A binder for this site on the twitching motility protein PilT has to cover a helix whose face mixes glycines with hydrophobic side chains, bordered by polar and charged groups. The structures and binding effects described here were all computed, not measured.

The target sequence was: MVQIIAGRKGKGKTKFLLDKANEAIKNADGSVVYLDKSSKHMYELNNKIRLINVSDYPIDSPEGFIGFISGIISQDRDLESLFLDSFLKVAALEGEDMTSTIDILEKISEKYKIHFILSVSADKEELPESVKKNVIIAL

The starting minibinder, 69 residues long, was: QKKKKTKEEEEEEERLERKAREYFGDAGEDALEELKALGISSLAALRAMAAILYGGIEAMRKENEARRQ

Predicted complex (target, then binder):
Amino acid sequence: MVQIIAGRKGKGKTKFLLDKANEAIKNADGSVVYLDKSSKHMYELNNKIRLINVSDYPIDSPEGFIGFISGIISQDRDLESLFLDSFLKVAALEGEDMTSTIDILEKISEKYKIHFILSVSADKEELPESVKKNVIIAL
Amino acid sequence: QKKKKTKEEEEEEERLERKAREYFGDAGEDALEELKALGISSLAALRAMAAILYGGIEAMRKENEARRQ
């Protein structure tokens, strides 16, 4: 499943995302990965959670982002959930329509049984209509 | 019925196949097929996939260069 925490910058999305990641690792049989544009939240995450700083990788398009996700899955057959801070920045979707990228993530989630939890810097009302159903927290 | 590919489409497919083999070796066809199954066929996807899988590629090049010296 693909779940979204929606809200403009400064509304506390990262705290919810960190809390969910730390809760997920408690009951995980597989691995938990946290993607971020920096390493500044490293000490707020359980040390069993793999933090990946995506700034170190060549992601400059939504297709590049999907290729990156596919690579993580290939190297980690036990991947259970993937938490994504700053989704629009990480996926190169700022100012773009996220619908097709969300649809691809839903296909990946169904095929590989991976839970995606995304922090999206937008009000829920700004999201494409088909994406609003994915919002679990609107801040 | 199958659509006939244009010359430009064939050349782009060959380029992607070459890059996939460059990045993934014998696994290149499988990597490209995985992305195609998701509706993606681009160099950007291949590059990012290779970077996370083989993040040590740059480190290996530096190590090989140092051994030559």

The binder met the target with helices 2 and 3 and the loop between them. Each candidate was made from the best design so far, the parent, and compared with it.

The binder was first altered by A45Y/A48I, and its predicted grip was greatly loosened. In helix 3, A45 had grazed target E63, G64 and G67, while A48 lay against target G64 and F68. No reliable pose emerged, perhaps because larger side chains could not fit so near the target backbone.

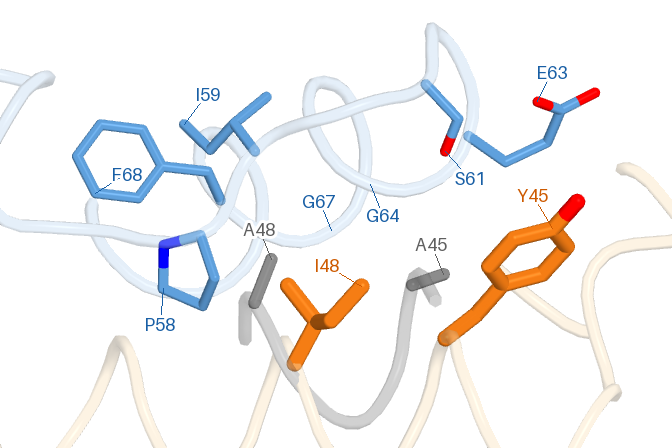
A45Y/A48I near target G64, G67 and F68, with old side chains gray, new ones orange and target residues blue. Each close-up shows one of several predicted models, with close polar atoms joined by dashes; a bond that most other predictions lack is treated as absent in the text.

The K2R variant seemed, in the model, to bind about as strongly as the parent and was not kept. Neither side chain at this N-terminal position made lasting contact with the target.

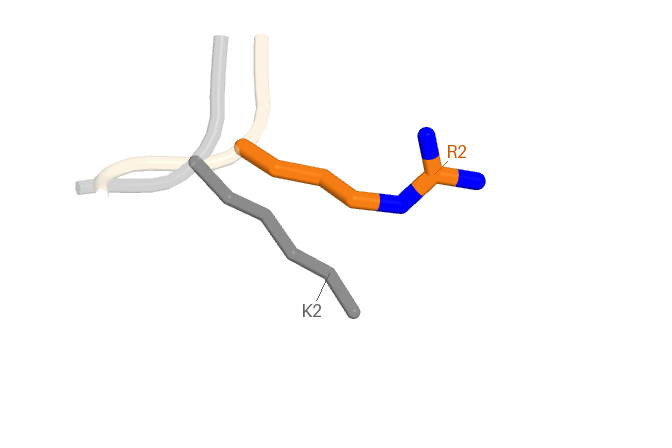
K2R, with the old binder laid onto the new pose and no target residue close enough to draw.

With S42Y/A51Y, predicted binding fell sharply. Loop residue S42 had hydrogen-bonded to target E63, and A51 in helix 3 had rested on target P58. The candidate could not be placed with confidence; either tyrosine may have been too bulky.

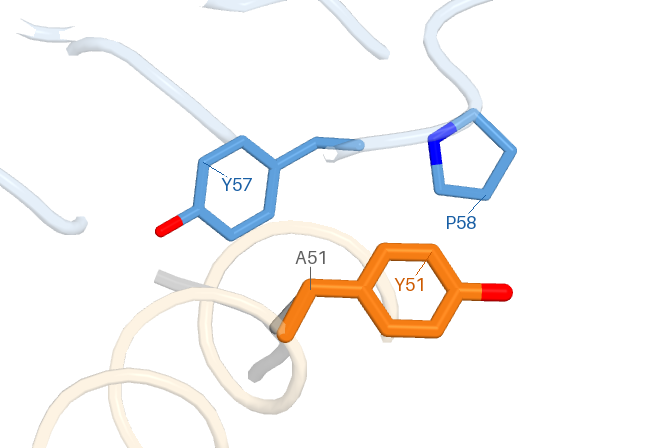
A51Y beside target Y57 and P58.

S42T on its own loosened the modelled grip. Threonine kept a hydroxyl but only brushed target E63, without the hydrogen bond. Its extra methyl group probably disfavored the orientation serine had used.

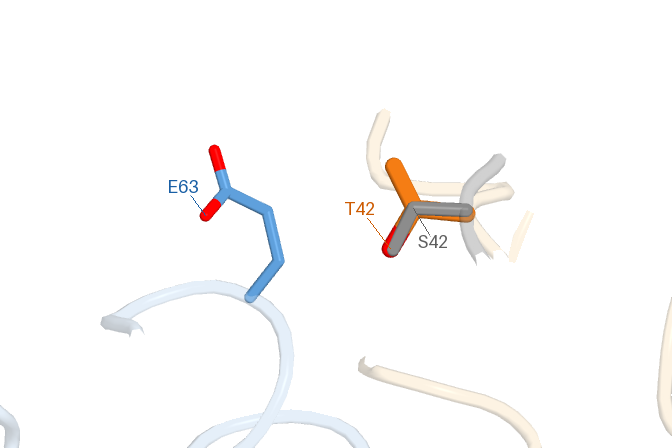
S42T beside target E63.

The L35M/L38A/A44L/L53E candidate was predicted to bind far less strongly than the parent. L35 and A44 had made only glancing contacts, but L38 had packed against target I108, and L53 against target G71 and Q75. No convincing pose remained. Shortening one packed leucine and charging another were plausible causes, though neither was isolated.

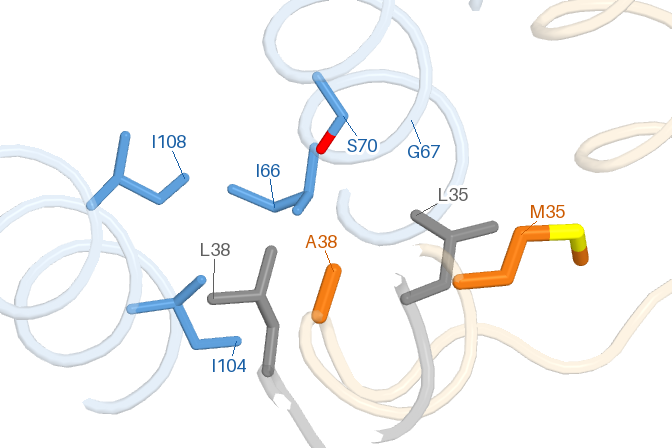
L38A and L35M, laid onto the parent's pose, near target I66, S70, I104 and I108.

With E34I, computed binding went up, and this candidate became the parent. The glutamate in helix 2 had hydrogen-bonded to target Y112; isoleucine instead packed against target S70, I73 and Y112, suggesting that this patch preferred a nonpolar partner. Nearby, binder L35 settled onto target I66 and S70, and A31 gained a backbone hydrogen bond to target S74. Binder M49 lost its contact with target S70, and binder I52 its backbone hydrogen bond to target Q75.

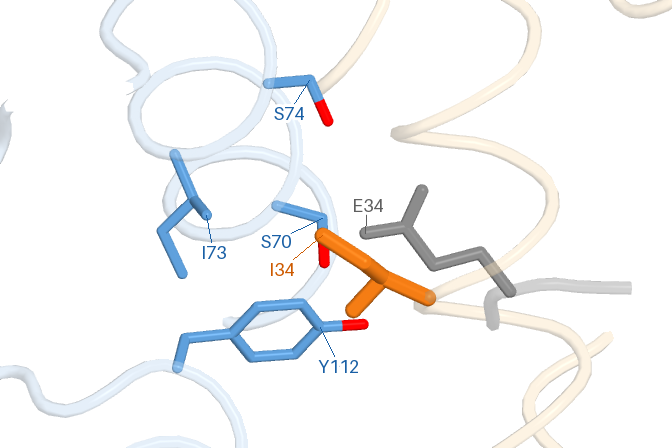
E34I among target S70, I73, S74 and Y112.

The new parent was altered by A45I, which greatly weakened its predicted hold. Alanine had sat just against target E63, G64 and G67, whereas isoleucine gave no dependable pose. Glycines let another helix approach closely, and that approach apparently left no room for a branched side chain.

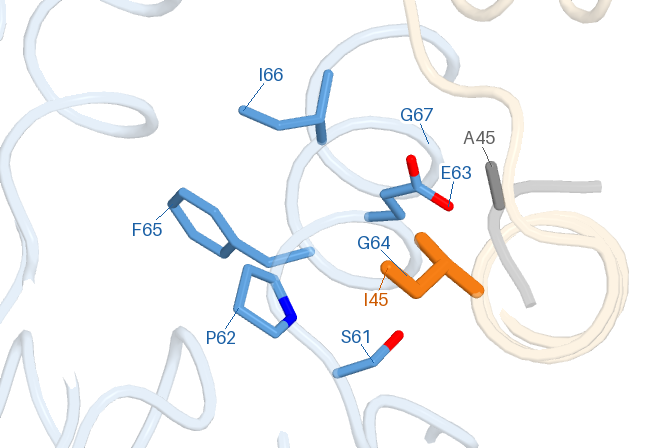
A45I, laid onto the parent's pose, facing target E63, G64 and G67.

The I52L/L53I variant appeared in the calculations to bind much less strongly than the parent. In helix 3, L52 still met target Y57, F68, G71 and I72 but no longer reached the target's own I52. Position 53 lost a backbone hydrogen bond to target Q75, and the one to target S74 shifted from binder A31 to A27. These modest changes hardly explained so large a loss, although swapping isomers pointed to side-chain shape.

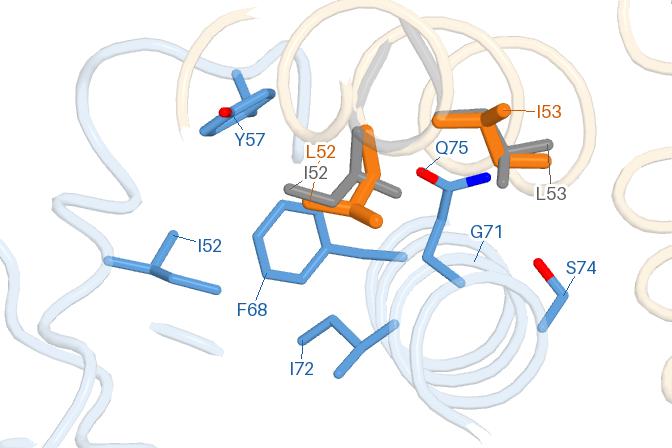
I52L/L53I against target I52, Y57, F68, G71, I72 and Q75.

Expected binding went down with A27D/D30E/I34E/I40V. In helix 2, position 27 lost its packing against target Q75, and position 30 its salt bridge to target R77. Restoring E34 recovered the hydrogen bond to target Y112 but undid the packing gained with isoleucine, while V40 in the loop touched target E63 and I66. The reversal at 34 probably contributed to the decline.

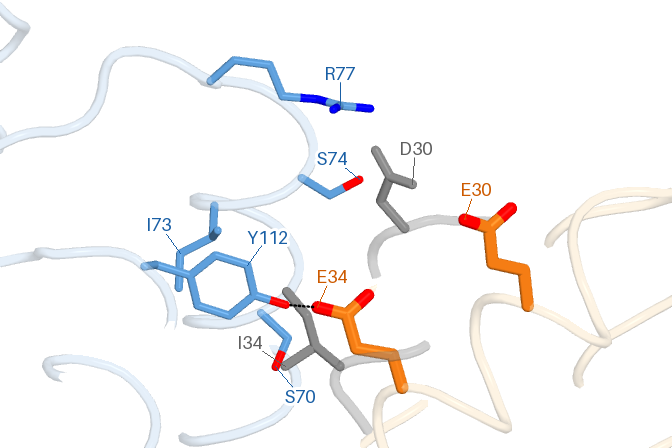
I34E and D30E near target S70, I73, R77 and Y112.

The binder was next altered by A37E/G55A, and its modelled grip tightened. A37 in helix 2 had scarcely reached target K111, whereas the longer, negative glutamate formed a salt bridge with it. In helix 3, the methyl group of A55 packed against target Y57, which glycine had only skimmed; alanine also generally favors a helix. Binder I52 lost contact with target I52. Either substitution could have supplied the gain, and both were carried forward.

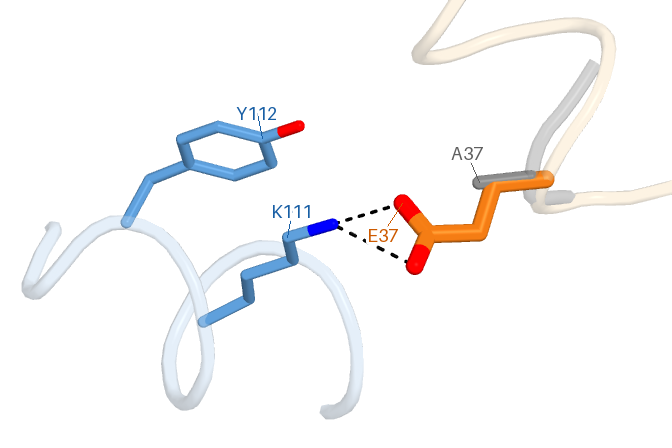
A37E beside target K111 and Y112.

The A44S candidate was predicted to bind about as strongly as the parent and was set aside. This helix 3 alanine had lightly touched target S61 and G64, and serine made hydrogen bonds to target D60 and S61. Those bonds may merely have replaced ones to water.

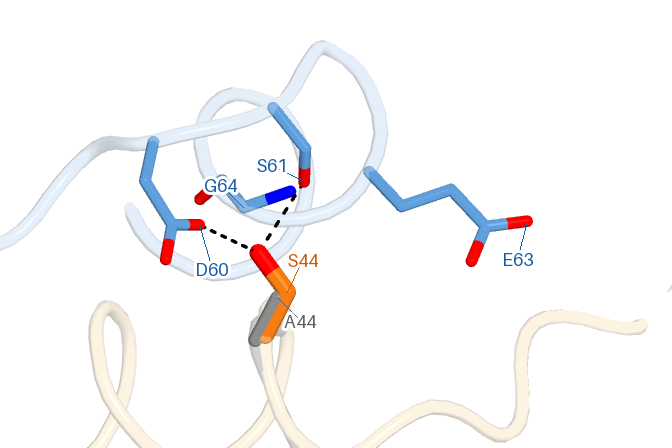
A44S near target D60, S61 and G64.

With L35I/A45L, computed binding dropped steeply. L35 had lain against target I66 and S70, and A45 close to target G64 and G67, but the candidate found no trustworthy pose. Crowding at 45 would fit the earlier A45I result, leaving the effect of L35I unknown.

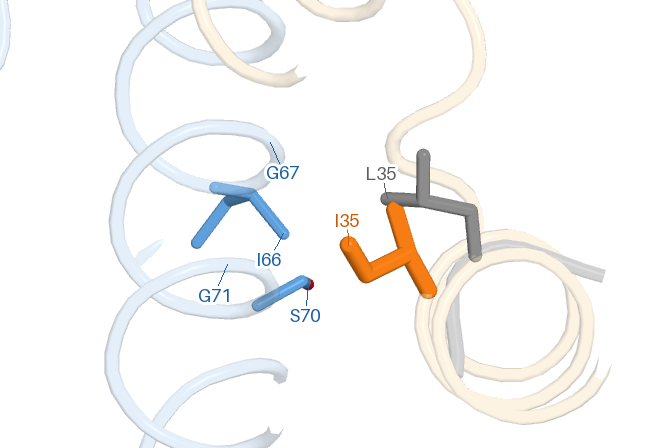
L35I, laid onto the parent's pose, near target I66, G67 and S70.

The substitution E37M greatly loosened the predicted grip. Neutral methionine could not keep the salt bridge to target K111, and the binder's placement became uncertain. Since alanine had been tolerated here without that bridge, the lost contact did not fully explain the result.

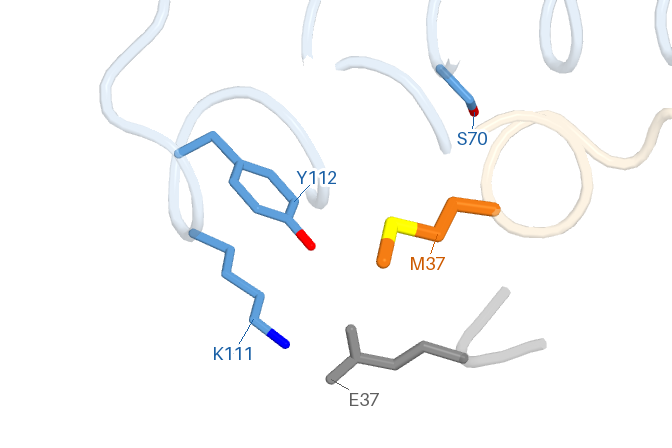
E37M, laid onto the parent's pose, near target K111 and Y112.

The A27E/D30K/G56L/M60E variant seemed, as modelled, to bind more strongly than the parent, and replaced it. In helix 2, E27 kept alanine's contacts with target S74 and Q75 and added a backbone hydrogen bond to S74. K30 leaned on that same serine, giving up aspartate's salt bridge to target R77. In helix 3, L56 covered target R50, I72 and Q75 where glycine had hardly touched Q75, and E60 hydrogen-bonded to that glutamine where methionine had made no steady contact.

Elsewhere, binder E63 gained a salt bridge to target R50, and binder I52 regained target I52, while A31 lost its bond to target S74 and L53 let go of target Q75. The broader coverage by helix 3 was an attractive explanation, but no single substitution could be credited.

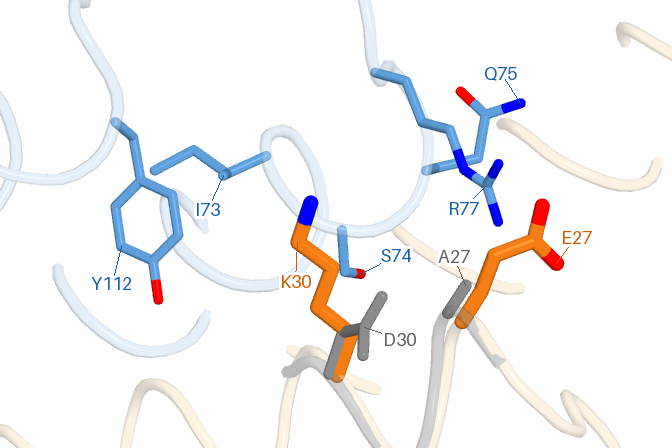
A27E and D30K near target S74, Q75 and R77.

Predicted binding went far down with L38F/I40V/A45G/L56V. Where L38 had met target I104 and I108, phenylalanine lay against target K107, I108, K111 and Y112. The shorter valines lost reach, V40 leaving target I66 and V56 leaving target R50 and I72, while G45 kept alanine's faint contacts. Binder K30 picked up target Y112, but other contacts went, including the S42 hydrogen bond to target E63. Thinner packing at several places probably added up.

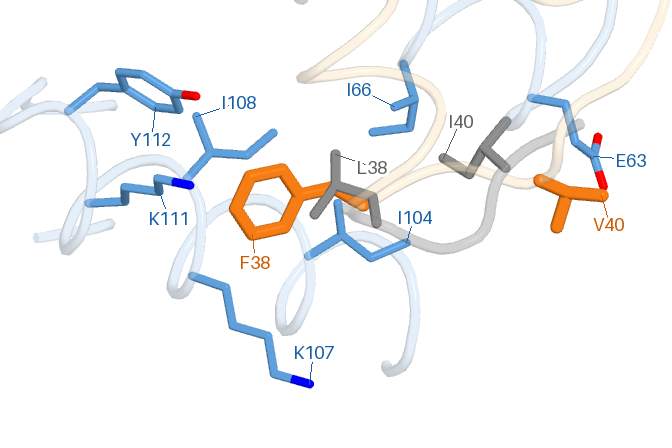
L38F and I40V near target E63, I66, I104, I108 and Y112.

The binder was altered by K30R/A31Q/E37K/A51V, and its computed hold became much weaker. In the parent, K30 had contacted target S74, A31 had skirted target S70, G71 and S74, and A51 had touched target P58. E37 had paired with target K111 and hydrogen-bonded to target Y112. With no credible pose to inspect, repulsion between K37 and target K111 and crowding at the former alanines both remained possible.

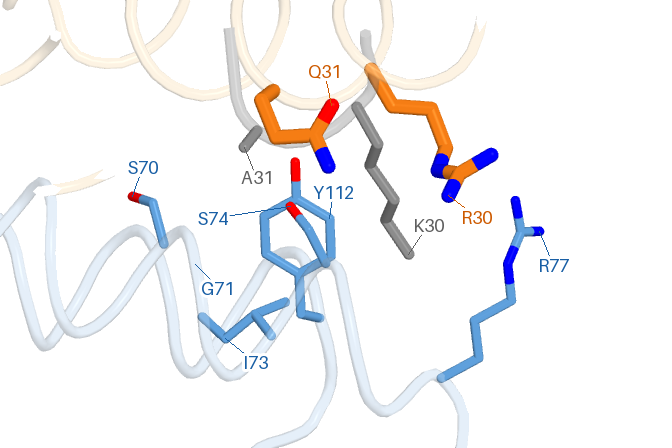
K30R and A31Q near target S70, S74 and R77.

The S42K/A45L candidate was expected to bind far less strongly than the parent. It removed the hydroxyl that bonded to target E63 and again put bulk opposite target G64 and G67. No reliable pose was found, in keeping with the earlier losses at both positions.

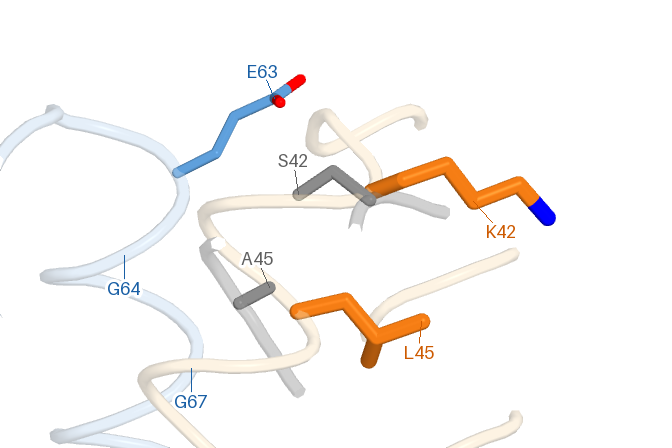
A45L and S42K, laid onto the parent's pose, facing target E63, G64 and G67.

The best design overall carried A27E/D30K/E34I/A37E/G55A/G56L/M60E. It had a confidently modelled interface and was predicted to bind far better than the starting binder.

Its sequence was: QKKKKTKEEEEEEERLERKAREYFGDEGEKALEILKELGISSLAALRAMAAILYALIEAERKENEARRQ

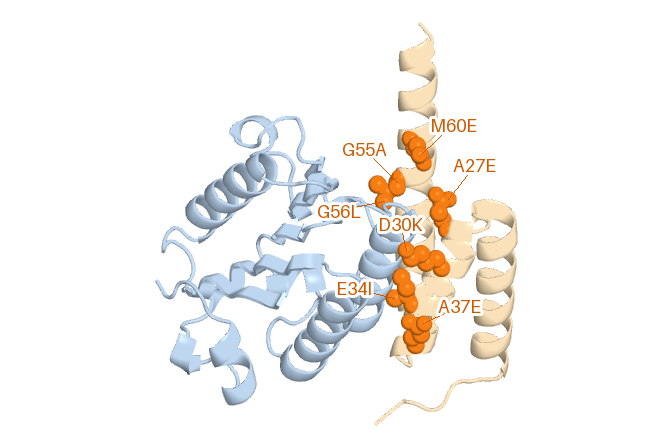
The final complex, with the target pale blue, the binder pale orange and side chains that differ from the start as orange spheres.

Against this target, the predictions favored small side chains close to the glycine-bearing helix, with larger hydrophobic ones around them. That meant alanine at binder positions 45 and 48, isoleucine at 34 against target I73 and Y112, and isoleucine at 52 against target Y57, F68 and I72. Binder L35, L38, I40, M49, A51, L53, A55 and L56 completed the packing. At the rim, the favored design paired binder S42 with target E63, binder E37 with target K111, binder E27 and E60 with target S74 and Q75, and binder E63 with target R50.

The clearest things to avoid, each predicted to weaken binding as a single substitution, were added bulk at 45, threonine at 42 and methionine at 37. Enlarging 48 or 51, swapping isomers at 52 and 53, and shortening the packed hydrophobic residues also fared poorly, though only combinations were tried.